User: I have a 68-residue minibinder aimed at an acyl-CoA thioesterase from Amycolatopsis.
Target sequence: MMTIDPRDRRQRDYPVLRPIPLRWADIDTYGHVNNAVNYVLMDTLVNGWLGEQTGVDIRTDLSGFAVVAETSCRYFREMQFTMTPLLGLRLEGASRSSVRYEIGFFIDDAAPAAVGRFVHVYIDPQSRRPVEIPGRVRQALELLED
Starting binder, the first baseline: DRDFDADDARNWDWLDDEAEEKVNGADIVEVTITYDIDTGELTVTFTYDDGSTVRFVIDADGFFRLDR

Structure prediction before any mutation:
């Protein structure tokens, strides 16, 4: 499957859109958003959304424990302190034990300022082996399907 | 060796500064963070606009190393 150029994404490509304001602590001393902030924003979006949709404590109440196997973020425009980015969440794909999300970072209604990927792998917290995606999570993921 | 705390923004600021020192005159265009569930290691890769990369490894005990 050909990958869509991230610069061609628009807000309408994302079933879930959430404003997530940048915090004062997210800005370095020169006014730049540091590279780890996008990871925190994606983590907040995905886990917050899953908590809302599943209705449980996703850390303790699911049949598997999610670990973040990979995140990446490709930057096109700098996000500055005075901005409140709108983050879009869509499902890139899912396997038996993993979920791949794509996240768009929008500072206006045009092309994204950044596009990231965020990968959960569900494991048994004791054995640390992969397990099936919990049923409550699979139900939530149906809301991201087109 | 440096202890790394992912929840402390100052550790991320320091890592970004080290990454900029490694590739003078190039801008960071992508950051990838990979967690190895078998080893517990966290790998942070900075990709620059000239195609070069800089990689840092944070081991399971929290110690930071440059992975050249």
């Amino acid at each position: 499957m050909m990958t869509i150029d991230p610069r061609d994404r628009r807000q309408r490509d994302y079933p879930v859109l959430r404003p997530i304001p940048l915090r004062w602590a997210d800005i370095d001393t020169y006014g730049h958003v540091n590279n780890a902030v996008n990871y925190v924003l994606m983590d907040t979006l995905v886990n917050g959304w899953l908590g809302e949709q599943t209705g449980v404590d996703i850390r303790t109440d699911l049949s598997g424990f999610a670990v973040v196997a990979e995140t990446s973020c490709r930057y096109f425009r700098e996000m500055q302190f005075t901005m409140t980015p709108l983050l879009g969440l869509r499902l890139e794909g899912a396997s038996r034990s993993s979920v791949r999300y794509e996240i768009g970072f929008f500072i206006d209604d045009a092309a994204p300022a950044a596009v990231g990927r965020f990968v959960h792998v569900y494991i048994d917290p004791q054995s640390r082996r992969p397990v099936e995606i919990p049923g409550r999570v699979r139900q939530a993921l149906e809301l991201l399907e087109d | 060796d440096r202890d790394f705390d992912a929840d402390d923004a100052r550790n991320w600021d320091w890592l970004d500064d080290e990454a900029e020192e490694k590739v003078n005159g190039a801008d960071i265009v992508e950051v990838t963070i990979t967690y190895d569930i078998d080893t517990g290691e966290l790998t942070v890769t900075f990709t620059y606009d000239d195609g070069s990369t800089v990689r840092f490894v944070i081991d399971a005990d929290g110690f930071f190393r440059l992975d050249r």
Where do the two meet?

Expert: The target offers an edge strand, Ala69 to Tyr75, beside a helix carrying Asn35, Ala36 and Tyr39. The binder's first strand pairs with that edge through backbone hydrogen bonds from Val29, Val31, Ile33 and Tyr35. Its Glu30 lies against target Arg74, and its Ile37 lies nearby in a loop. From the binder's first helix, Trp12 packs on Ala36, while Asp13 and Asp16 hydrogen-bond to Asn34 and Asn35. Nothing here has been tested in the lab: structures and binding outcomes alike are model predictions. A variant replaces the baseline only if it is predicted to bind better.

User: What is the predicted binding consequence of the A6R, D16Q variant?

Expert: Improvement, so it becomes the baseline. In the model, Asp16 hydrogen-bonds to target Asn35, whereas Gln16 only grazes Asn34 and Asn35. Residue 6, in a loop, has no steady target contact before or after, and binder Ile33 loses its packing on Tyr39. These contacts don't explain the gain.

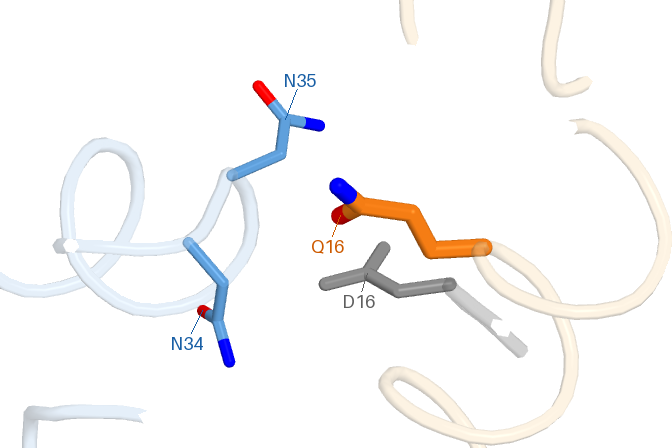
D16Q beside target Asn34 and Asn35, with the old side chain gray, the new one orange and the target's residues blue. Dashes in these pictures mark polar contacts in a single prediction; the text counts only contacts that most of the models share.

User: Is tighter or looser binding predicted after K22Q, at the end of the helix, and D61E, in a distant loop?

Expert: Neither, really; the baseline stays. Both binder positions lack steady target contact, before and after. Changes this far from the interface probably leave it undisturbed.

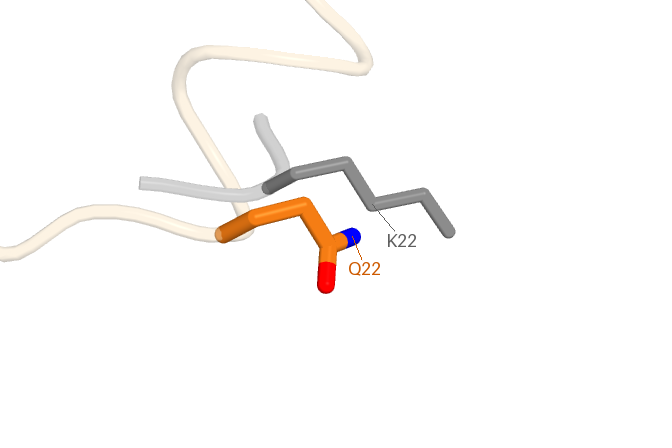
K22Q, with no target residue close enough to be drawn.

User: Characterise the predicted effect of V29T, E30K and I37W together.

Expert: Unfavourable: binding is expected to suffer, and the baseline stays. Thr29 keeps the backbone pairing with target Tyr75. Lys30 still packs on Arg74, but a positive charge now replaces a negative one beside an arginine, a likely drawback. Trp37 extends Ile37's contact with Val67 to Ile123 and Arg128, so more contact doesn't bring a better prediction here. The three effects can't be separated.

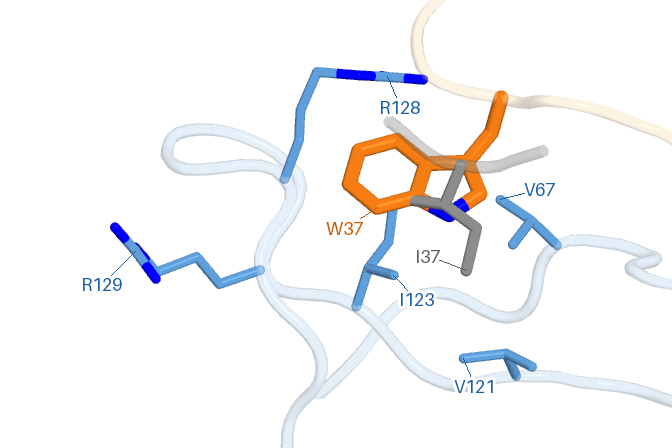
I37W near target Val67, Val121, Ile123 and Arg128.

User: Could I trouble you to assess whether Q16I with I37F makes a better or a worse binder?

Expert: A worse binder, by prediction; the baseline is unchanged. Gln16 touches Asn34 and Asn35 lightly, and Ile37 packs on Val67. The variant's modelled pose is too uncertain to say what replaces those contacts. Isoleucine can't hydrogen-bond through its side chain, which may suit the two target asparagines poorly, but Phe37 could equally be responsible.

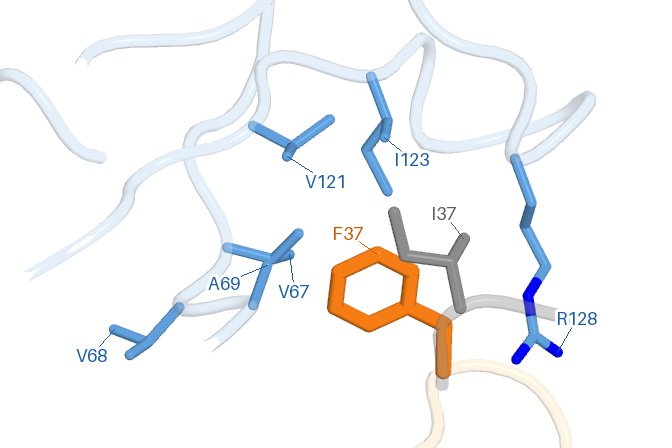
I37F near target Val67, Val121, Ile123 and Arg128.

User: Do V29F and Y35V, both on the pairing strand, strengthen or weaken the predicted complex?

Expert: They do neither, so the baseline stays. Phe29 keeps the backbone bond to Tyr75 and adds packing on target Arg74, which also forms a salt bridge with binder Glu30. Val35 keeps Tyr35's backbone bond to Ala69 and its packing there. A smaller nonpolar side chain seems sufficient against a residue as small as alanine.

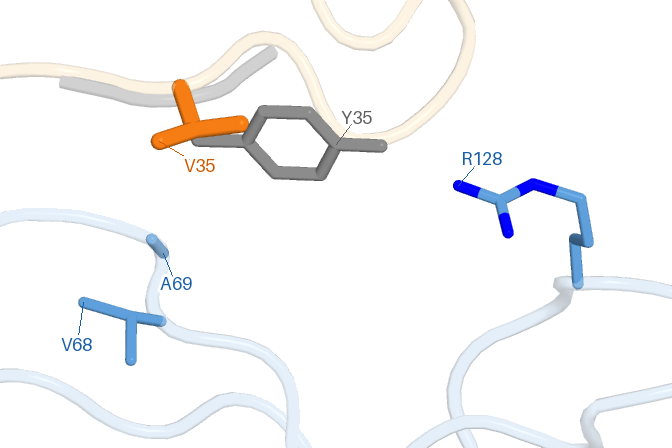
Y35V near target Val68, Ala69 and Arg128.

User: What is the predicted consequence of E30Y with I33V?

Expert: Decline, and a large one; the baseline stays. Glu30 packs on Arg74, and Ile33 pairs with Thr71 through its backbone. No reliable pose shows what Tyr30 and Val33 do instead. Tyrosine lacks the negative charge that complements arginine, a plausible cost, although I33V may contribute.

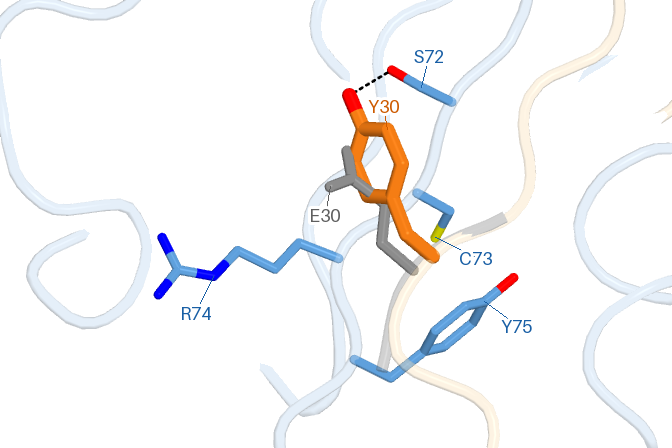
E30Y near target Ser72, Cys73, Arg74 and Tyr75.

User: Tighter or looser predicted binding after E30H and V31F?

Expert: Looser, so the baseline stays. Val31 packs on target Asn35 and Tyr75 and pairs with Cys73, while Glu30 faces Arg74. The variant's contacts can't be modelled with confidence. Histidine gives up glutamate's negative charge, and phenylalanine is much bulkier than valine; either could matter.

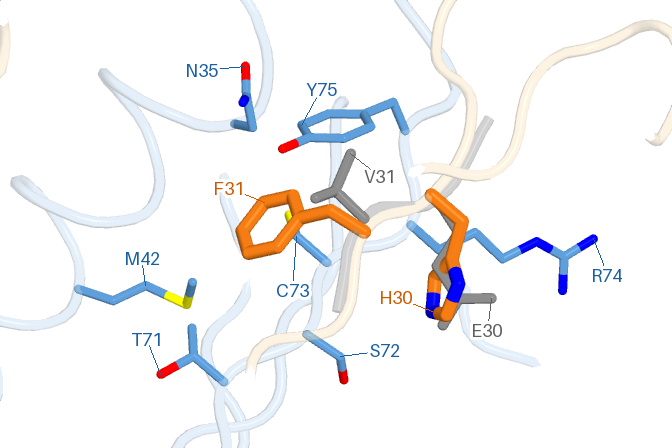
V31F and E30H near target Asn35, Cys73, Arg74 and Tyr75.

User: Characterise the predicted effect of E30R combined with Y35K.

Expert: Strongly unfavourable: binding is expected to suffer badly, and the baseline stays. Arg30 would put positive charge near target Arg74, where like charges should repel. Lys35 brings another charge to a position where Tyr35 packs on Ala69. The new pose is unreliable, and the damage can't be divided between the two.

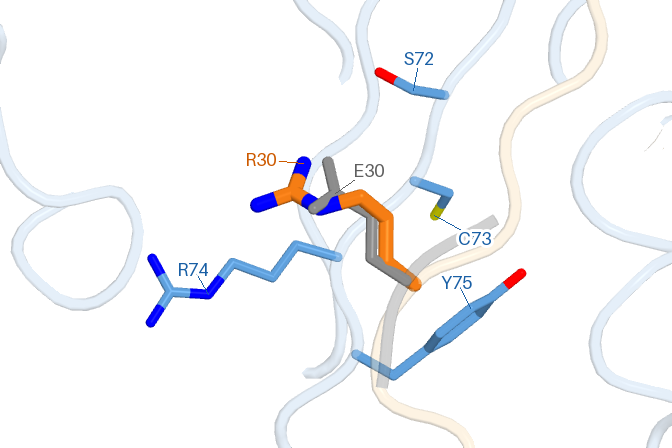
E30R near target Ser72, Cys73, Arg74 and Tyr75.

User: Could I trouble you to assess whether Y35F with I37L gives a better or a worse binder?

Expert: Neither; it is predicted to stay comparable, and the baseline remains. Phe35 retains the backbone bond and packing at target Ala69, and Leu37 still packs on Val67. Both substitutions preserve a sizeable, largely nonpolar side chain, which probably explains the small effect.

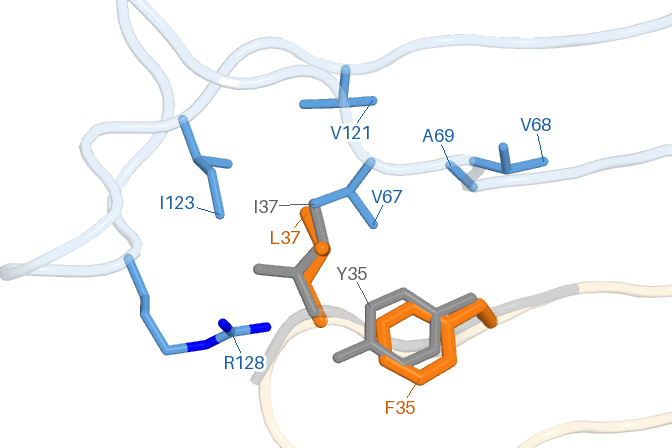
I37L and Y35F near target Val67, Ala69, Val121 and Ile123.

User: Does pairing Y35F with D27K, in the loop before the strand, strengthen or weaken the predicted complex?

Expert: It does neither, so the baseline stays. Residue 27 has no steady target contact as Asp or Lys. Phe35 keeps its backbone bond to Ala69 but loses the packing there, while binder Gln16 gains packing on Asn35. Those small shifts may offset each other.

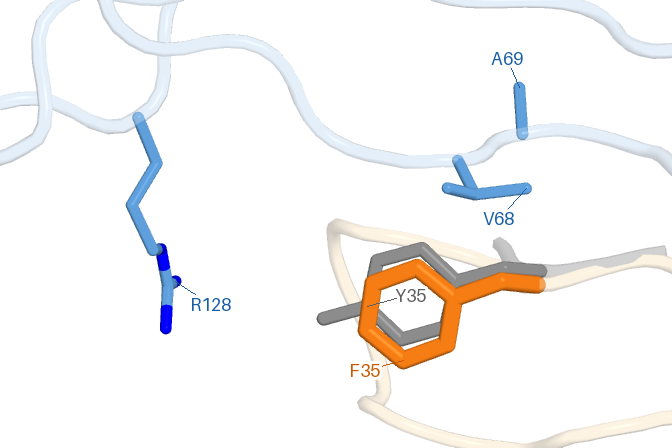
Y35F near target Val68, Ala69 and Arg128.

User: What do V29M and T32S do to predicted binding?

Expert: None, in the sense of no real consequence; the baseline stays. Met29 keeps the backbone bond to target Tyr75. Ser32 touches Glu70, Thr71 and Ser72 only lightly, where Thr32 packs on Glu70 and Ser72. Serine is slightly smaller but still has a hydroxyl, so the change is modest.

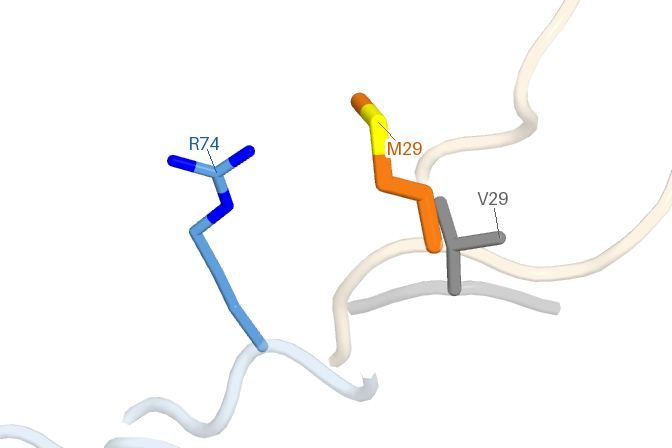
V29M near target Arg74.

User: Tighter or looser predicted binding after D13S, E30K and I33V?

Expert: Looser; the baseline stays. Asp13 hydrogen-bonds to Asn34, Glu30 packs on Arg74, and Ile33 pairs with Thr71. None of the replacements has a dependable modelled contact. Lysine opposite Arg74 again sets positive against positive, a likely contributor, but the other two substitutions can't be cleared.

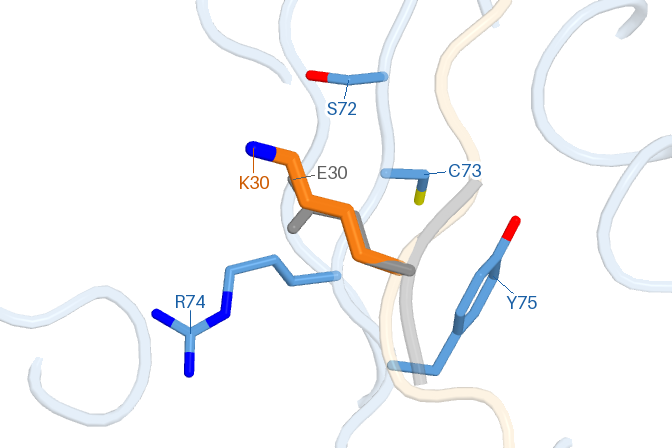
E30K near target Ser72, Cys73, Arg74 and Tyr75.

User: Characterise the predicted effect of D13L, V29A and T32S.

Expert: Unfavourable: binding is expected to suffer, and the baseline stays. Leu13 can't replace Asp13's side-chain hydrogen bond to target Asn34, which may be part of the cost. Ala29 and Ser32 also trim side chains along the pairing strand. With no confident placement, the contributions remain unresolved.

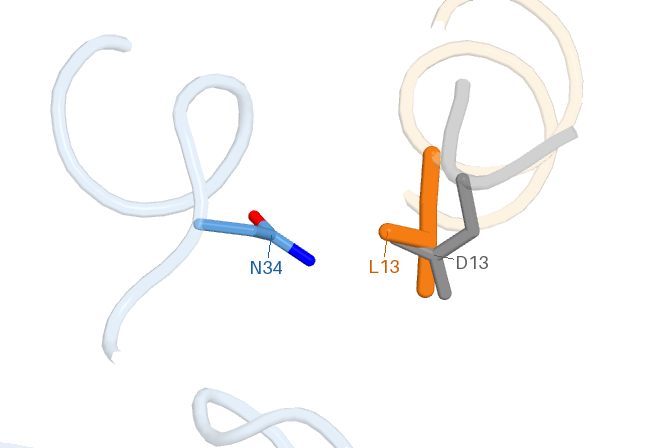
D13L near target Asn34, with the variant laid onto the earlier design's pose.

User: Could I trouble you to assess whether Q16I, V29Y and E30R make a better or a worse binder?

Expert: A much worse binder, according to the predictions; the baseline stays. Gln16 lies by Asn34 and Asn35, Val29 pairs with Tyr75, and Glu30 meets Arg74. The model gives no trustworthy new contacts. Arginine facing arginine is the clearest chemical liability, but three substitutions change together.

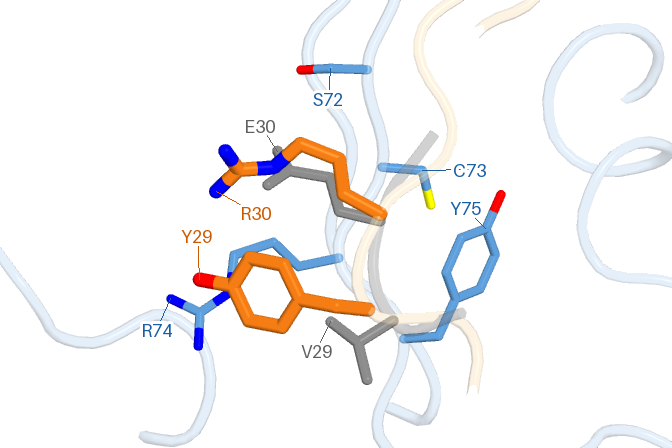
E30R and V29Y near target Ser72, Cys73, Arg74 and Tyr75.

User: Do E30R, Y35A and I37A strengthen or weaken the predicted complex?

Expert: They weaken it greatly, so the baseline stays. Besides the likely charge clash at Arg74, alanine offers less nonpolar surface than Tyr35 has for Ala69, or Ile37 for Val67. The pose is again uncertain, so no single change can be blamed.

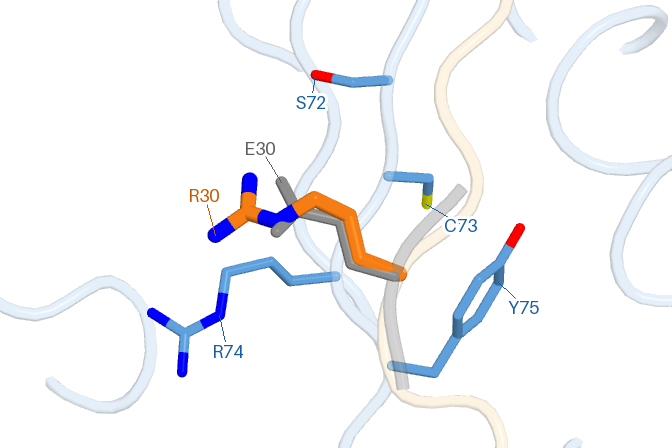
E30R near target Ser72, Cys73, Arg74 and Tyr75.

User: What is the predicted consequence of E30S, I33L and I37M?

Expert: Decline; the baseline stays. Ser30 lacks the charge that Glu30 presents to target Arg74, a reasonable suspect. Leu33 and Met37 remain nonpolar, like the isoleucines they replace, yet their new contacts are not reliably modelled and their effects can't be isolated.

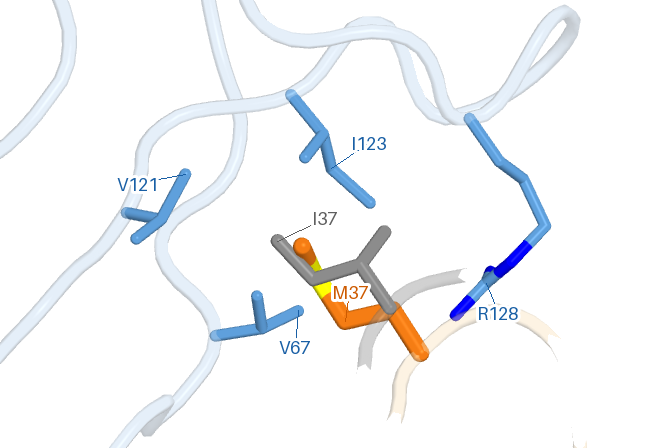
I37M near target Val67, Val121, Ile123 and Arg128.

User: Tighter or looser predicted binding after D3I, in the leading loop, with I33S and Y35L on the strand?

Expert: Tighter, by a wide margin, so this variant becomes the baseline. Ser33 keeps the backbone pairing with target Thr71 and adds a hydrogen bond to it, a good match for a polar neighbour. Leu35 retains the backbone bond and packing at Ala69, while residue 3 still lacks steady contact. The pose also shifts: binder Trp12 gains packing on Tyr39, Val31 loses Asn35, and Asp7 comes near like-charged Asp43. The gain belongs to the combination.

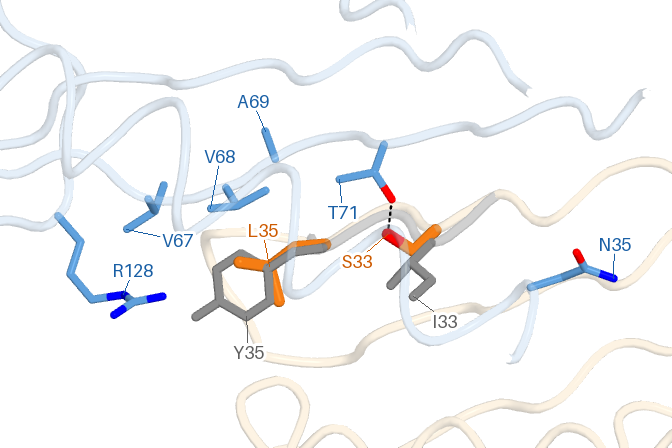
Y35L and I33S near target Asn35, Ala69, Thr71 and Arg128.

User: Characterise the predicted effect of E41D and F56Y, on the binder's second and third strands.

Expert: Unfavourable: binding is expected to suffer, and the baseline stays. Neither position has steady target contact before or after. Binder Asp13 does end up near target Asp28, an unhelpful pairing of like charges, but the contacts don't show how these substitutions would cause it.

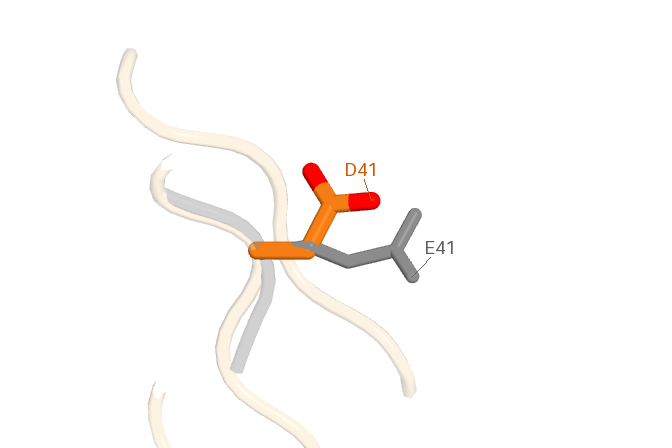
E41D, with no target residue close enough to be drawn.

User: Could I trouble you to assess whether D13I with Y48F gives a better or a worse binder?

Expert: Neither; it is predicted to stay comparable, and the baseline remains. Ile13 loses Asp13's hydrogen bond to Asn34 but packs on target Ile27, Ala36 and Val37. That nonpolar contact may compensate. Residue 48 stays without steady contact, while binder Ile37 loses a backbone hydrogen bond to Arg128.

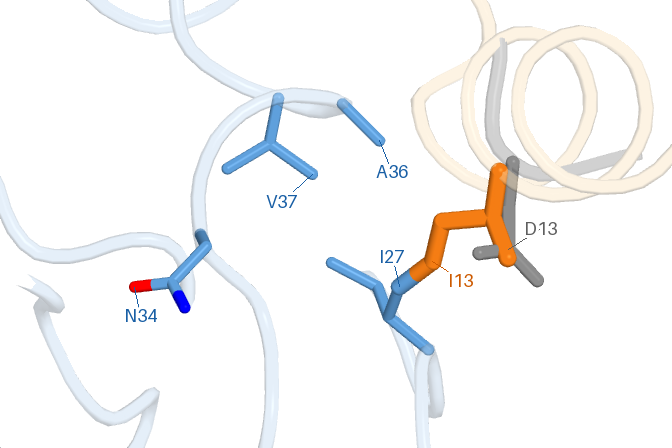
D13I near target Ile27, Asn34, Ala36 and Val37.

User: Which design finishes as the overall best?

Expert: The D3I, I33S, Y35L variant, which also carries A6R and D16Q. It is predicted to bind far better than the starting design.
Final binder sequence: DRIFDRDDARNWDWLQDEAEEKVNGADIVEVTSTLDIDTGELTVTFTYDDGSTVRFVIDADGFFRLDR

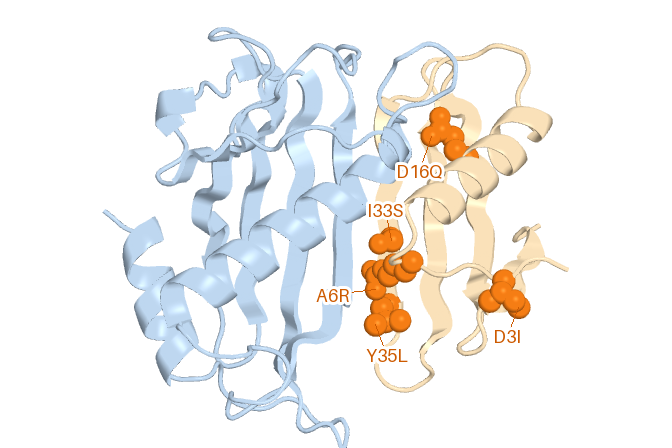
The whole final complex, with the target pale blue, the binder pale orange and the side chains that differ from the start as orange spheres.

User: So what does this target want from a binder?

Expert: The predictions favor a strand that pairs with the target's Ala69 to Tyr75 edge. At position 30, keep Glu opposite Arg74: every variant replacing it is predicted to be worse, and those with Arg much worse, though always alongside other changes. At 33, Ser suits Thr71 in the winning combination; Val and Leu appear only in weaker variants that also alter Glu30. At 35, nonpolar Leu, Val or Phe is compatible with Ala69, while Lys and Ala appear only in poor combinations.

At 37, favor Ile or Leu against Val67; Trp, Phe, Met and Ala all occur in weaker variants, none tested alone. Position 29 tolerates Phe or Met while its backbone pairing holds. On the helix, keep Trp12 over Ala36 and Tyr39. Position 13 can apparently use either Asp's hydrogen bond to Asn34 or Ile's nonpolar packing, and Gln at 16 is a sounder choice than Ile. Above all, avoid positive charge facing Arg74, and don't assume that a larger side chain or more contacts will mean tighter predicted binding.